# An antibody interface on the ribonuclease VapC

A tyrosine on a helix, with acidic and basic residues nearby, marks the site studied here on the ribonuclease VapC from Treponema. The binder is an antibody Fv. All structures and binding outcomes come from computation, and none has been measured.

Target sequence: MKAIYLLDTNVISEFAKKIPNEHVLERYYANETRCAIPAVVWQELIYGLEKMPEGKGRCIVADAIENLRSNMDIIPYDAFAAGICGELLARCDAAGTPSSYADTQIAAIAVANNMILVTHNERDFAALCKISMLKIEDWAR

Starting Fv: VH: QVQLQQSGPELEKPGASVKISCKASGYTFTDYAINWVKQSHGKSLEWIGLIFPEDGASSYNQKFRGKATLTVDKSSSTAYMDLLSLTSEDSAVYFCARRGDDSVGAGYWGSGTPVTVSS VL: DIELTQSPAIMSASPGEKVTMTCSASSSVNRVHWYQQKSGTSPKRWIYDASTLTSGVPGRFSGSGSGNSYSLTISSVEAEDDATYYCQQSFKTPLTFGSGTKVEIK

Predicted complex (target, then binder):
């Protein structure tokens, strides 16, 4: 089954929260065979986990990450995505609405693979949506 | 006020199929998943699956794959569950349910649809 | 699948007694929800996110716990509390319920 949804860090972090947004959970459960993780987001998850002190909280987060990892592919940031990312960065600069490298890399992976980016932070991607074919959905509503 | 109105009791023979309805009112039907739950007499609750009405995306407990099929009709704000190839083990009460908003705190359940499979 | 084990399966209490029931998960979860079901009726979400009472639930009810161990406590039972109480996890599919604790008020 080919994935159509690419999950941002803030969506994935819901699964480790004590009080997650249940709309996000239900949308994921309905689409779990159609979701993937961008490599840049995987990097952010591992960095966040490695910064946590040992304890119950770290174990919960590690288990949540591993459960998602076992169910989803990680989509690489390859040369094709990098080329798209360079173009998107330049277009955002030219439009006077610069975008961060991390956000633009995530968007480039989505565009390169014709996927829909799922995120709670539509504001962070609004400029990218205007200058590209990036499609986003907010499952937190 | 959120309401989930379920269809009435069903009495069926083994091998038959049944379609249970769950009509939603009091909220935007397409904004929330509908969950389905089985309760056999004297036993615990079993989650069957859920369906998200906006796009019909659905997920099933593996135990019920091939047994249950979830659909929606957005024009009537109604969710459906089809149970196929009924056996006596399918005799139960079937509930539809919607999750509440975390900030306001109430889940919503239908009244239940009893299904009895005689043999 | 995450198994939820409730204990005890059945308990009796007299009005005014404090009762506590437990819900043990086979692996850690972030929270559980509790449902009250009276005979012949639909379940009602009673406590959600481990400790938050549903609107209209009497203050004598409380929930606590984290990880793989959760509890529901009734500080002073009343006749209307006669019901079966189920815990449920929403951390991992399939979503699962405990087998229930039936509370009988003498």
């Amino acid at each position: 089954m080919k994935a159509i949804y690419l999950l941002d860090t803030n969506v994935i972090s819901e699964f480790a929260k004590k009080i997650p947004n249940e709309h996000v959970l239900e949308r994921y459960y309905a689409n779990e065979t159609r979701c993937a993780i961008p490599a840049v987001v995987w990097q952010e998850l591992i960095y966040g986990l490695e910064k946590m002190p040992e304890g119950k909280g770290r174990c919960i987060v590690a288990d949540a990450i591993e459960n998602l990892r076992s169910n989803m592919d990680i989509i690489p940031y390859d040369a094709f995505a990098a080329g798209i990312c360079g173009e998107l960065l330049a277009r955002c600069d030219a439009a006077g609405t610069p975008s961060s490298y991390a956000d633009t890399q995530i968007a480039a992976i989505a565009v390169a693979n014709n996927m829909i980016l799922v995120t709670h932070n539509e504001r962070d991607f609004a400029a990218l949506c205007k200058i590209s074919m990036l499609k986003i959905e907010d499952w937190a509503r | 006020q959120v309401q989930l109105q379920q269809s009435g009791p069903e009495l069926e023979k083994p091998g038959a199929s049944v379609k249970i309805s769950c009509k939603a009112s009091g909220y935007t039907f397409t904004d929330y998943a509908i969950n389905w739950v089985k309760q056999s007499h004297g036993k615990s609750l079993e989650w069957i699956g859920l369906i998200f009405p906006e796009d019909g995306a659905s997920s099933y407990n593996q135990k019920f794959r091939g047994k249950a099929t979830l659909t929606v009709d957005k024009s009537s704000s109604t969710a459906y569950m089809d149970l196929l190839s009924l056996t006596s083990e399918d005799s139960a009460v079937y509930f539809c349910a919607r999750r509440g908003d975390d900030s306001v705190g109430a889940g919503y359940w239908g009244s239940g649809t009893p299904v009895t499979v005689s043999s | 699948d995450i198994e939820l084990t409730q204990s005890p399966a059945i308990m009796s209490a007299s009005p005014g007694e404090k009762v506590t029931m437990t819900c043990s998960a086979s692996s850690s979860v972030n929270r559980v929800h509790w449902y009250q079901q009276k005979s012949g009726t639909s379940p009602k979400r009673w406590i959600y996110d481990a400790s938050t009472l549903t609107s209209g639930v009497p203050g004598r009810f409380s929930g606590s716990g984290s990880g793989n161990s959760y509890s529901l406590t009734i500080s002073s039972v009343e006749a209307e509390d006669d019901a079966t109480y189920y815990c449920q996890q929403s951390f991992k599919t399939p979503l699962t319920f405990g087998s229930g604790t039936k509370v009988e008020i003498k």

Residues are numbered sequentially along each chain, without an antibody numbering scheme. The tyrosine is target Y29, initially contacted by both antibody chains. Each mutant is made from, and compared with, the incumbent, the best design so far.

## Around the tyrosine and its helix

Heavy-chain S58W replaces a CDR-H2 serine that only grazes target A30. The mutant ranks worse than the starting design. No reliable pose emerges, so it is only an inference that the bulky indole lacks room here.

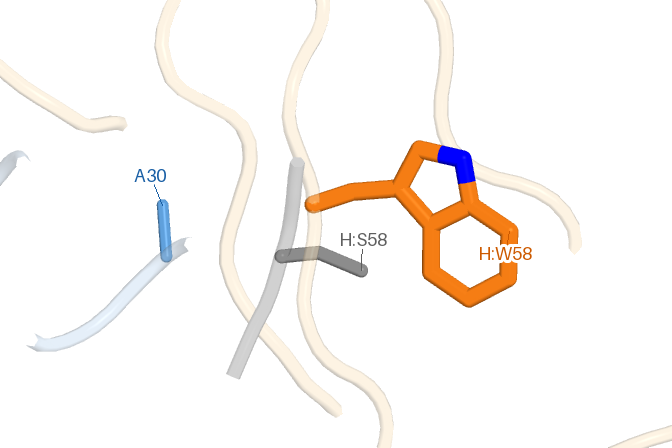
Heavy-chain S58W beside target A30, with the old side chain gray, the new one orange and target residues blue. The close-ups each come from a single predicted structure, whose polar contacts are dashed; only those that persist from model to model count as bonds in the text.

Light-chain T93R alters a CDR-L3 threonine that rests against target Y29 and hydrogen-bonds to target E32. Computed binding goes down sharply, and the complex cannot be placed with confidence. Although arginine could in principle pair with the glutamate, it is probably too long to reproduce threonine's close fit.

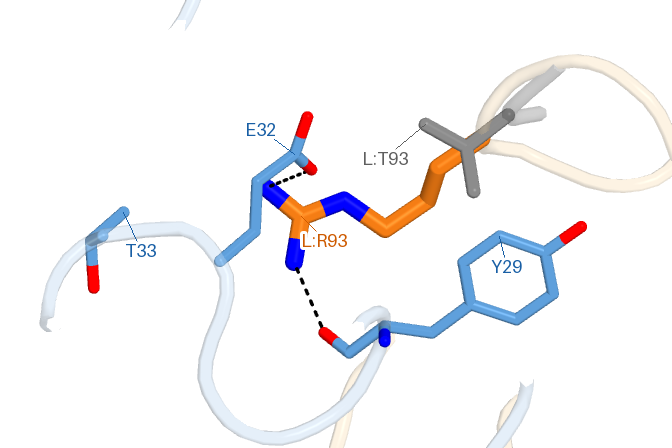
Light-chain T93R with target Y29, E32 and T33.

Heavy-chain D31N + light-chain K92S changes an aspartate salt-bridged to target R141 and a lysine lying against target N67. The modelled interface improves, and this mutant becomes the incumbent. Both new side chains make only marginal contact, but heavy-chain V104 gains a backbone hydrogen bond to target E22, and light-chain S28 bonds to target D63. The Fv may settle better without the original contacts, though neither mutation can be credited alone.

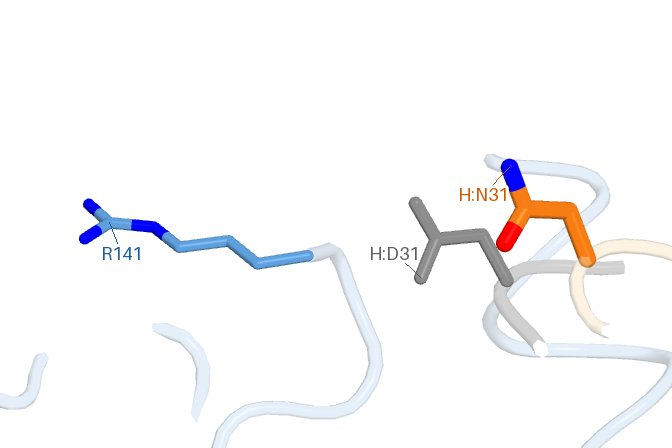
Heavy-chain D31N with target R141.

Heavy-chain R99S shortens the CDR-H3 arginine that lies against target E22 and E26 and forms a salt bridge with E26. The result scores far below the incumbent and has no dependable pose. Serine offers neither reach nor positive charge, both of which this acidic patch appears to need.

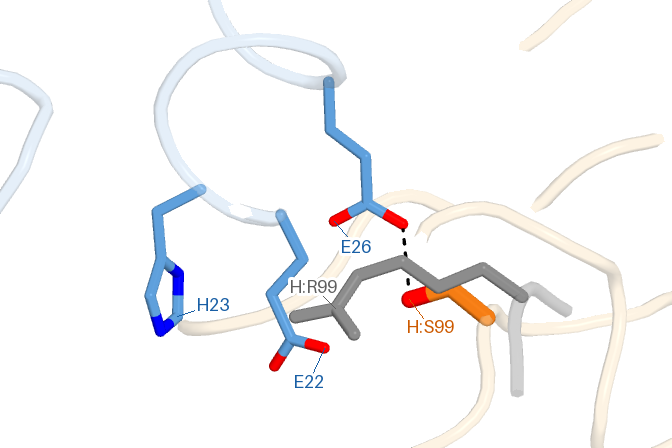
Heavy-chain R99S with target E22, H23 and E26.

In heavy-chain L50F, the residue replaced is a leucine nestled against target Y29 and A30. The modelled interface deteriorates severely. The docking is too uncertain to assign contacts, but a rigid aromatic ring plausibly crowds a space that suits leucine.

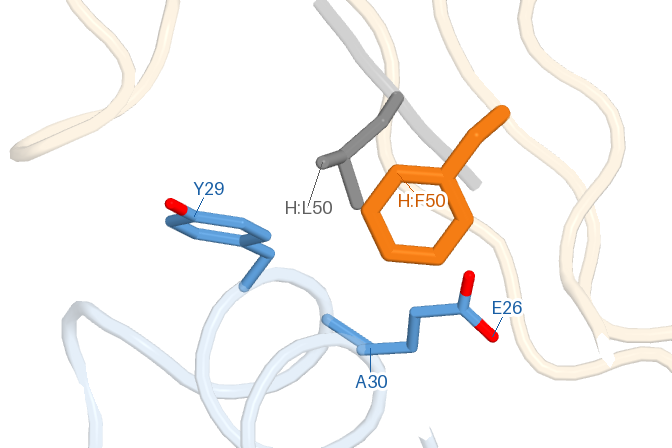
Heavy-chain L50F with target E26, Y29 and A30.

## Where CDR-H3 and CDR-L3 meet the target

Heavy-chain S103K lengthens a serine that just brushes target E22. This mutant ranks worse. The lysine reaches target N21 and bonds to the backbones of target E22 and A140, while the backbone hydrogen bonds from heavy-chain A33 to target E26 and from heavy-chain V104 to target E22 disappear. The new contacts seem to come at the cost of a less favorable seating.

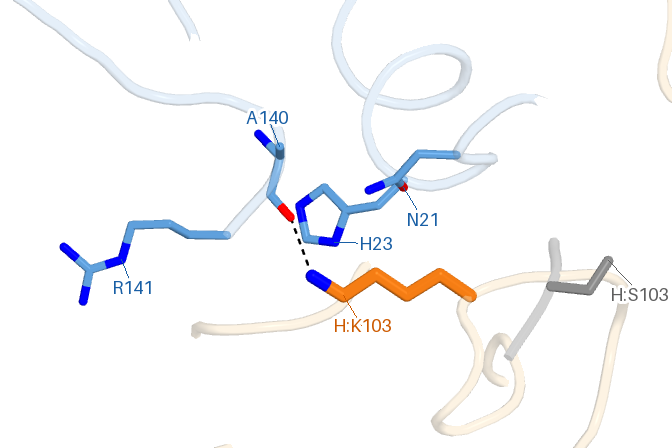
Heavy-chain S103K with target N21, H23, A140 and R141, the old binder overlaid on the new pose.

Light-chain S90T adds a methyl group to a residue whose backbone hydrogen-bonds to target Y29. Computed binding goes up, and the mutation is carried forward. The backbone bond persists, while across the interface heavy-chain F52 gains contact with target E26 and heavy-chain D55 forms a salt bridge with target R27. The branched threonine may steady CDR-L3, since its direct contact does not explain the gain.

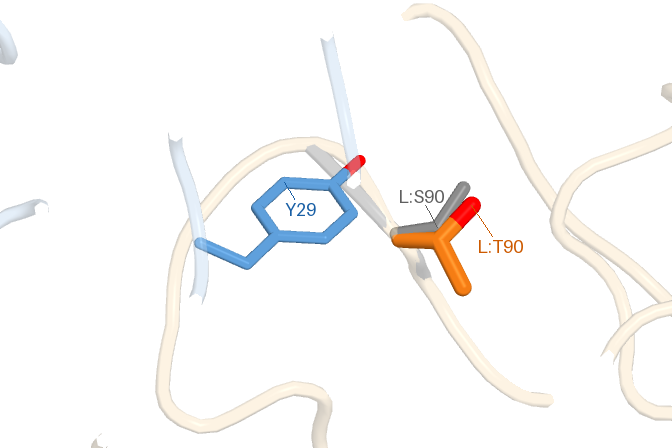
Light-chain S90T with target Y29.

Heavy-chain V104M replaces a valine in contact with target E22 and L25. The mutant scores above the incumbent and takes its place. Methionine keeps those contacts and extends to target E26 and Y29, while light-chain R31 and the backbone of light-chain F91 gain hydrogen bonds to Y29. The longer nonpolar chain probably fills the space along the helix more completely.

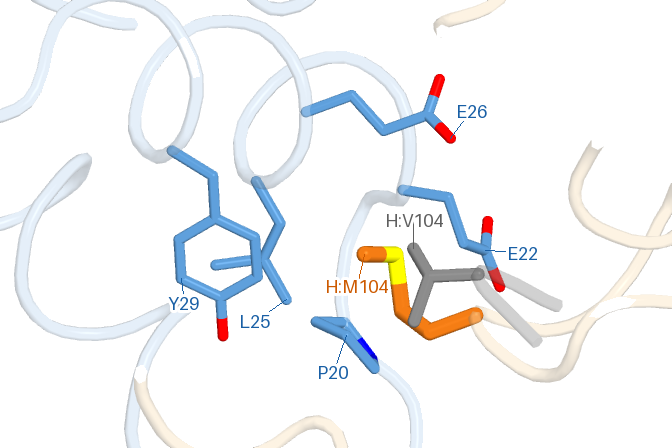
Heavy-chain V104M with target P20, E22, L25, E26 and Y29.

## The first and second loops and their neighbors

Light-chain N30L removes an amide that, in the incumbent, hydrogen-bonds to the backbone of target A16 and K17. The ranking is essentially unchanged, so the incumbent stays. Leucine lies against target A16 and I60, suggesting that nonpolar contact can compensate for the lost bonds.

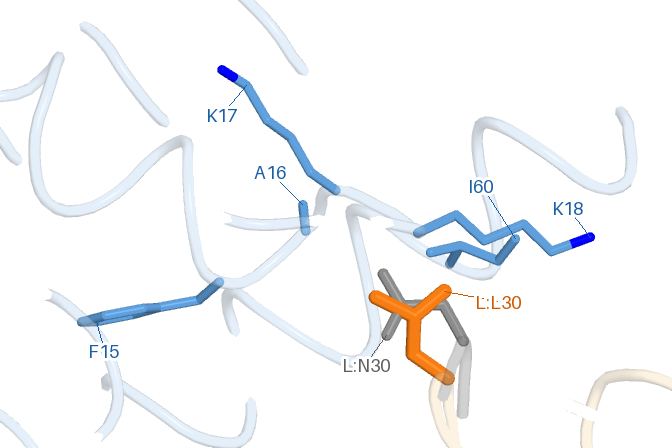
Light-chain N30L with target F15, A16, K17, K18 and I60.

Heavy-chain F52E + light-chain V29F alters a ring spread over target H23, E26 and R27 and a valine that skims target I60. Computed binding goes down steeply. The glutamate still touches target R27 but sits near the like-charged E26, while the new phenylalanine meets target A16 and I60. Charge repulsion and lost aromatic packing are likely causes, although the light-chain mutation may contribute.

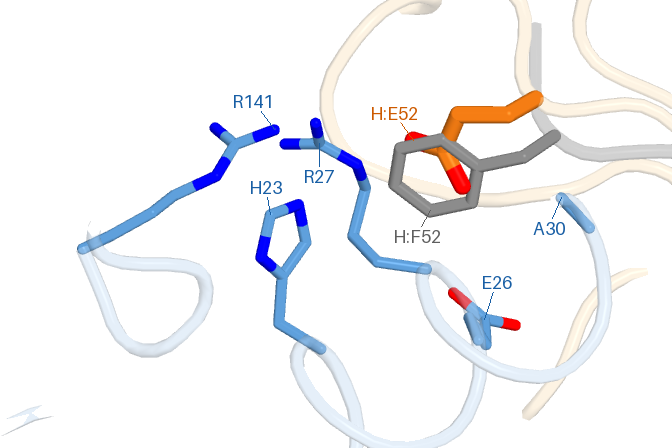
Heavy-chain F52E with target H23, E26, R27, A30 and R141.

Heavy-chain N31F replaces an asparagine only loosely in touch with target H23 and E26. The mutant ranks far worse. Phenylalanine is equally peripheral, so the contacts do not account for the loss.

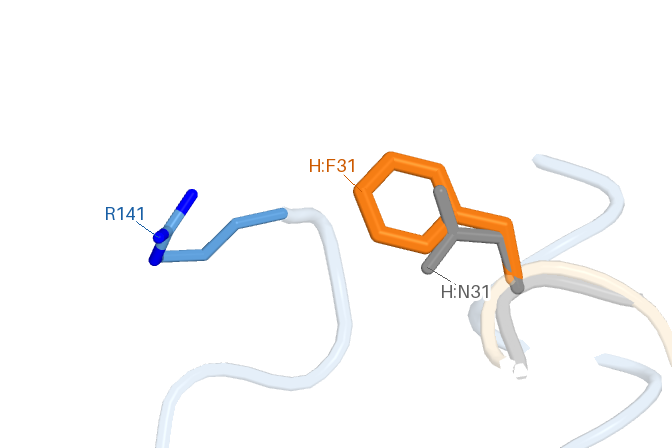
Heavy-chain N31F with target R141.

Light-chain L95V trims a CDR-L3 leucine resting on target Y29. The modelled interface holds about level, and the mutation is not retained. Valine makes no consistent target contact, which suggests that this part of the packing around the tyrosine is dispensable.

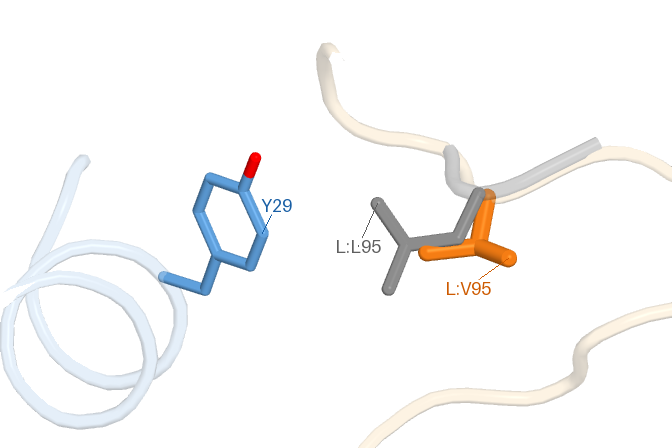
Light-chain L95V with target Y29.

Heavy-chain Y32I + M104L changes a tyrosine at the fringe of target E26 and the methionine spanning target E22, L25, E26 and Y29. The pair scores about level with the incumbent, which is kept. Isoleucine remains marginal, and leucine touches only target E22 and L25. Unless the mutations offset each other, methionine's full reach is not essential.

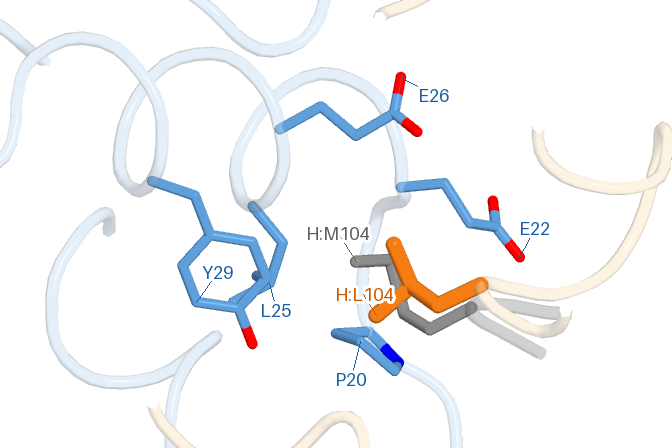
Heavy-chain M104L with target P20, E22, L25, E26 and Y29.

Heavy-chain Y32D revisits that tyrosine, with its slight contact with target E26. Here the modelled interface deteriorates badly. The aspartate puts negative charge beside E26, heavy-chain F52 loses contact with target H23 and E26, and heavy-chain D55 loses its salt bridge to target R27. Since isoleucine is tolerated in the preceding pair, repulsion is a likelier cause than removal of the ring.

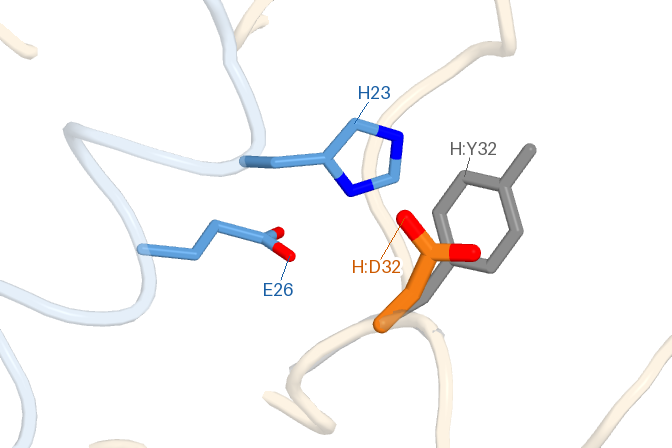
Heavy-chain Y32D with target H23 and E26.

Light-chain S28H + T90G replaces a serine hydrogen-bonded to target D63 and the threonine whose backbone bonds to target Y29. The combination scores far below the incumbent. Histidine contacts target C59, I60 and D63, and glycine keeps the backbone bond, yet heavy-chain F52 and M104 both lose contact with target E26. Glycine may loosen CDR-L3, or histidine may shift the Fv; this mutant cannot separate the two.

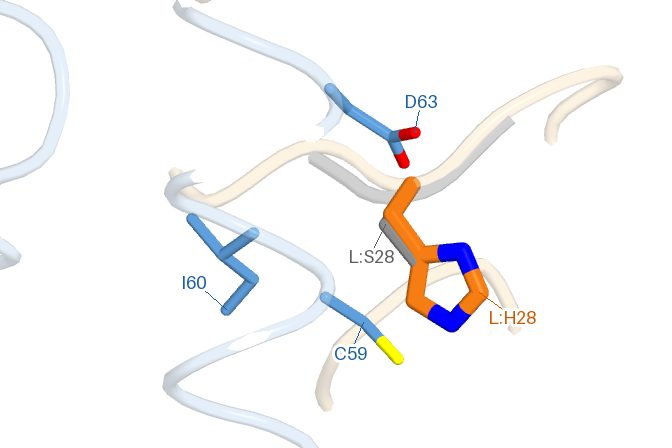
Light-chain S28H with target C59, I60 and D63.

Heavy-chain S59I removes a hydroxyl from a residue that hydrogen-bonds to the backbone of target Y29 and touches target A30. A large drop in computed binding follows. Isoleucine lies against target E32 instead, and heavy-chain D55 loses its bonds to target R27 and N31. A larger, nonpolar side chain cannot supply serine's hydrogen bond and probably displaces CDR-H2.

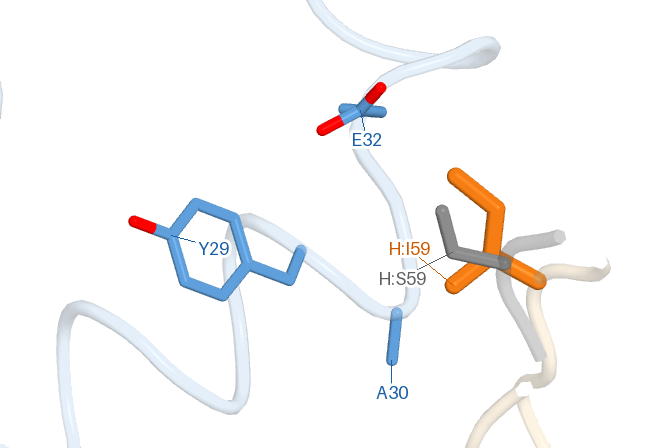
Heavy-chain S59I with target Y29, A30 and E32.

Heavy-chain S58G + light-chain N30Y changes the serine at the edge of target A30 and the asparagine bonded to the backbone of target A16 and K17. The mutant ranks about the same, leaving the incumbent in place. Glycine remains peripheral, while tyrosine lies against target I60 and D63 and hydrogen-bonds to D63. Light-chain R31 loses its bond to target Y29. As with leucine at light-chain position 30, one set of contacts appears to substitute for another.

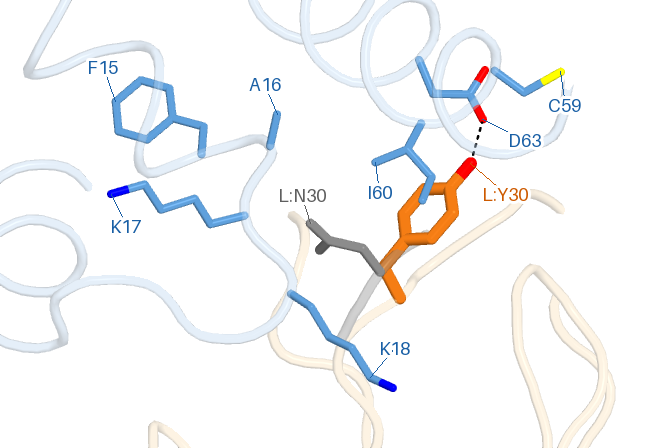
Light-chain N30Y with target F15, A16, K17, K18, C59, I60 and D63.

## The interface as a whole

The best design carries heavy-chain D31N + V104M and light-chain S90T + K92S. It ranks far better than the starting Fv, and its interface is predicted with confidence.

Final Fv: VH: QVQLQQSGPELEKPGASVKISCKASGYTFTNYAINWVKQSHGKSLEWIGLIFPEDGASSYNQKFRGKATLTVDKSSSTAYMDLLSLTSEDSAVYFCARRGDDSMGAGYWGSGTPVTVSS VL: DIELTQSPAIMSASPGEKVTMTCSASSSVNRVHWYQQKSGTSPKRWIYDASTLTSGVPGRFSGSGSGNSYSLTISSVEAEDDATYYCQQTFSTPLTFGSGTKVEIK

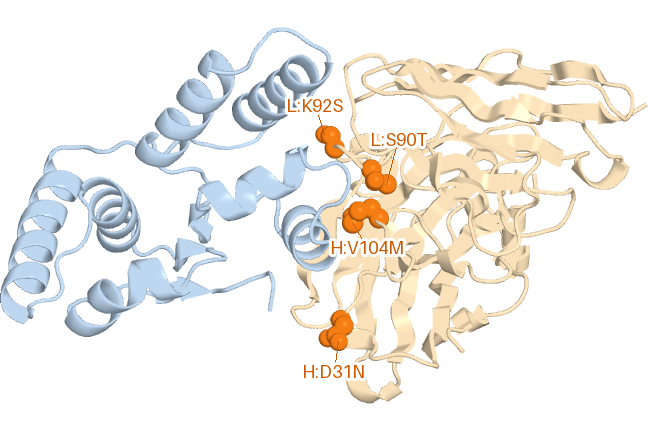
The final complex, with the target pale blue, the binder pale orange and side chains that differ from the start shown as orange spheres.

The predictions favor a binder fitted closely along the target helix from E22 to A30. Around target Y29, they favor leucine at heavy-chain 50, a small hydrogen-bonding serine at heavy-chain 59, and threonine at light-chain 90 and 93. Target E22 and E26 are best met by the positive charge of heavy-chain R99, with a nonpolar side chain longer than valine at heavy-chain 104. The favored arrangement also keeps aromatic heavy-chain F52 over target H23, E26 and R27, with heavy-chain D55 paired to R27. Light-chain positions 30 and 95 allow more latitude.

The changes to avoid are acidic side chains near target E26, larger residues at heavy-chain 50 and 59 or light-chain 93, and bulky additions at the marginal heavy-chain positions 31, 58 and 103. In these models, a new local contact is often accompanied by losses elsewhere, so each mutation is best judged by how the whole Fv sits on the helix.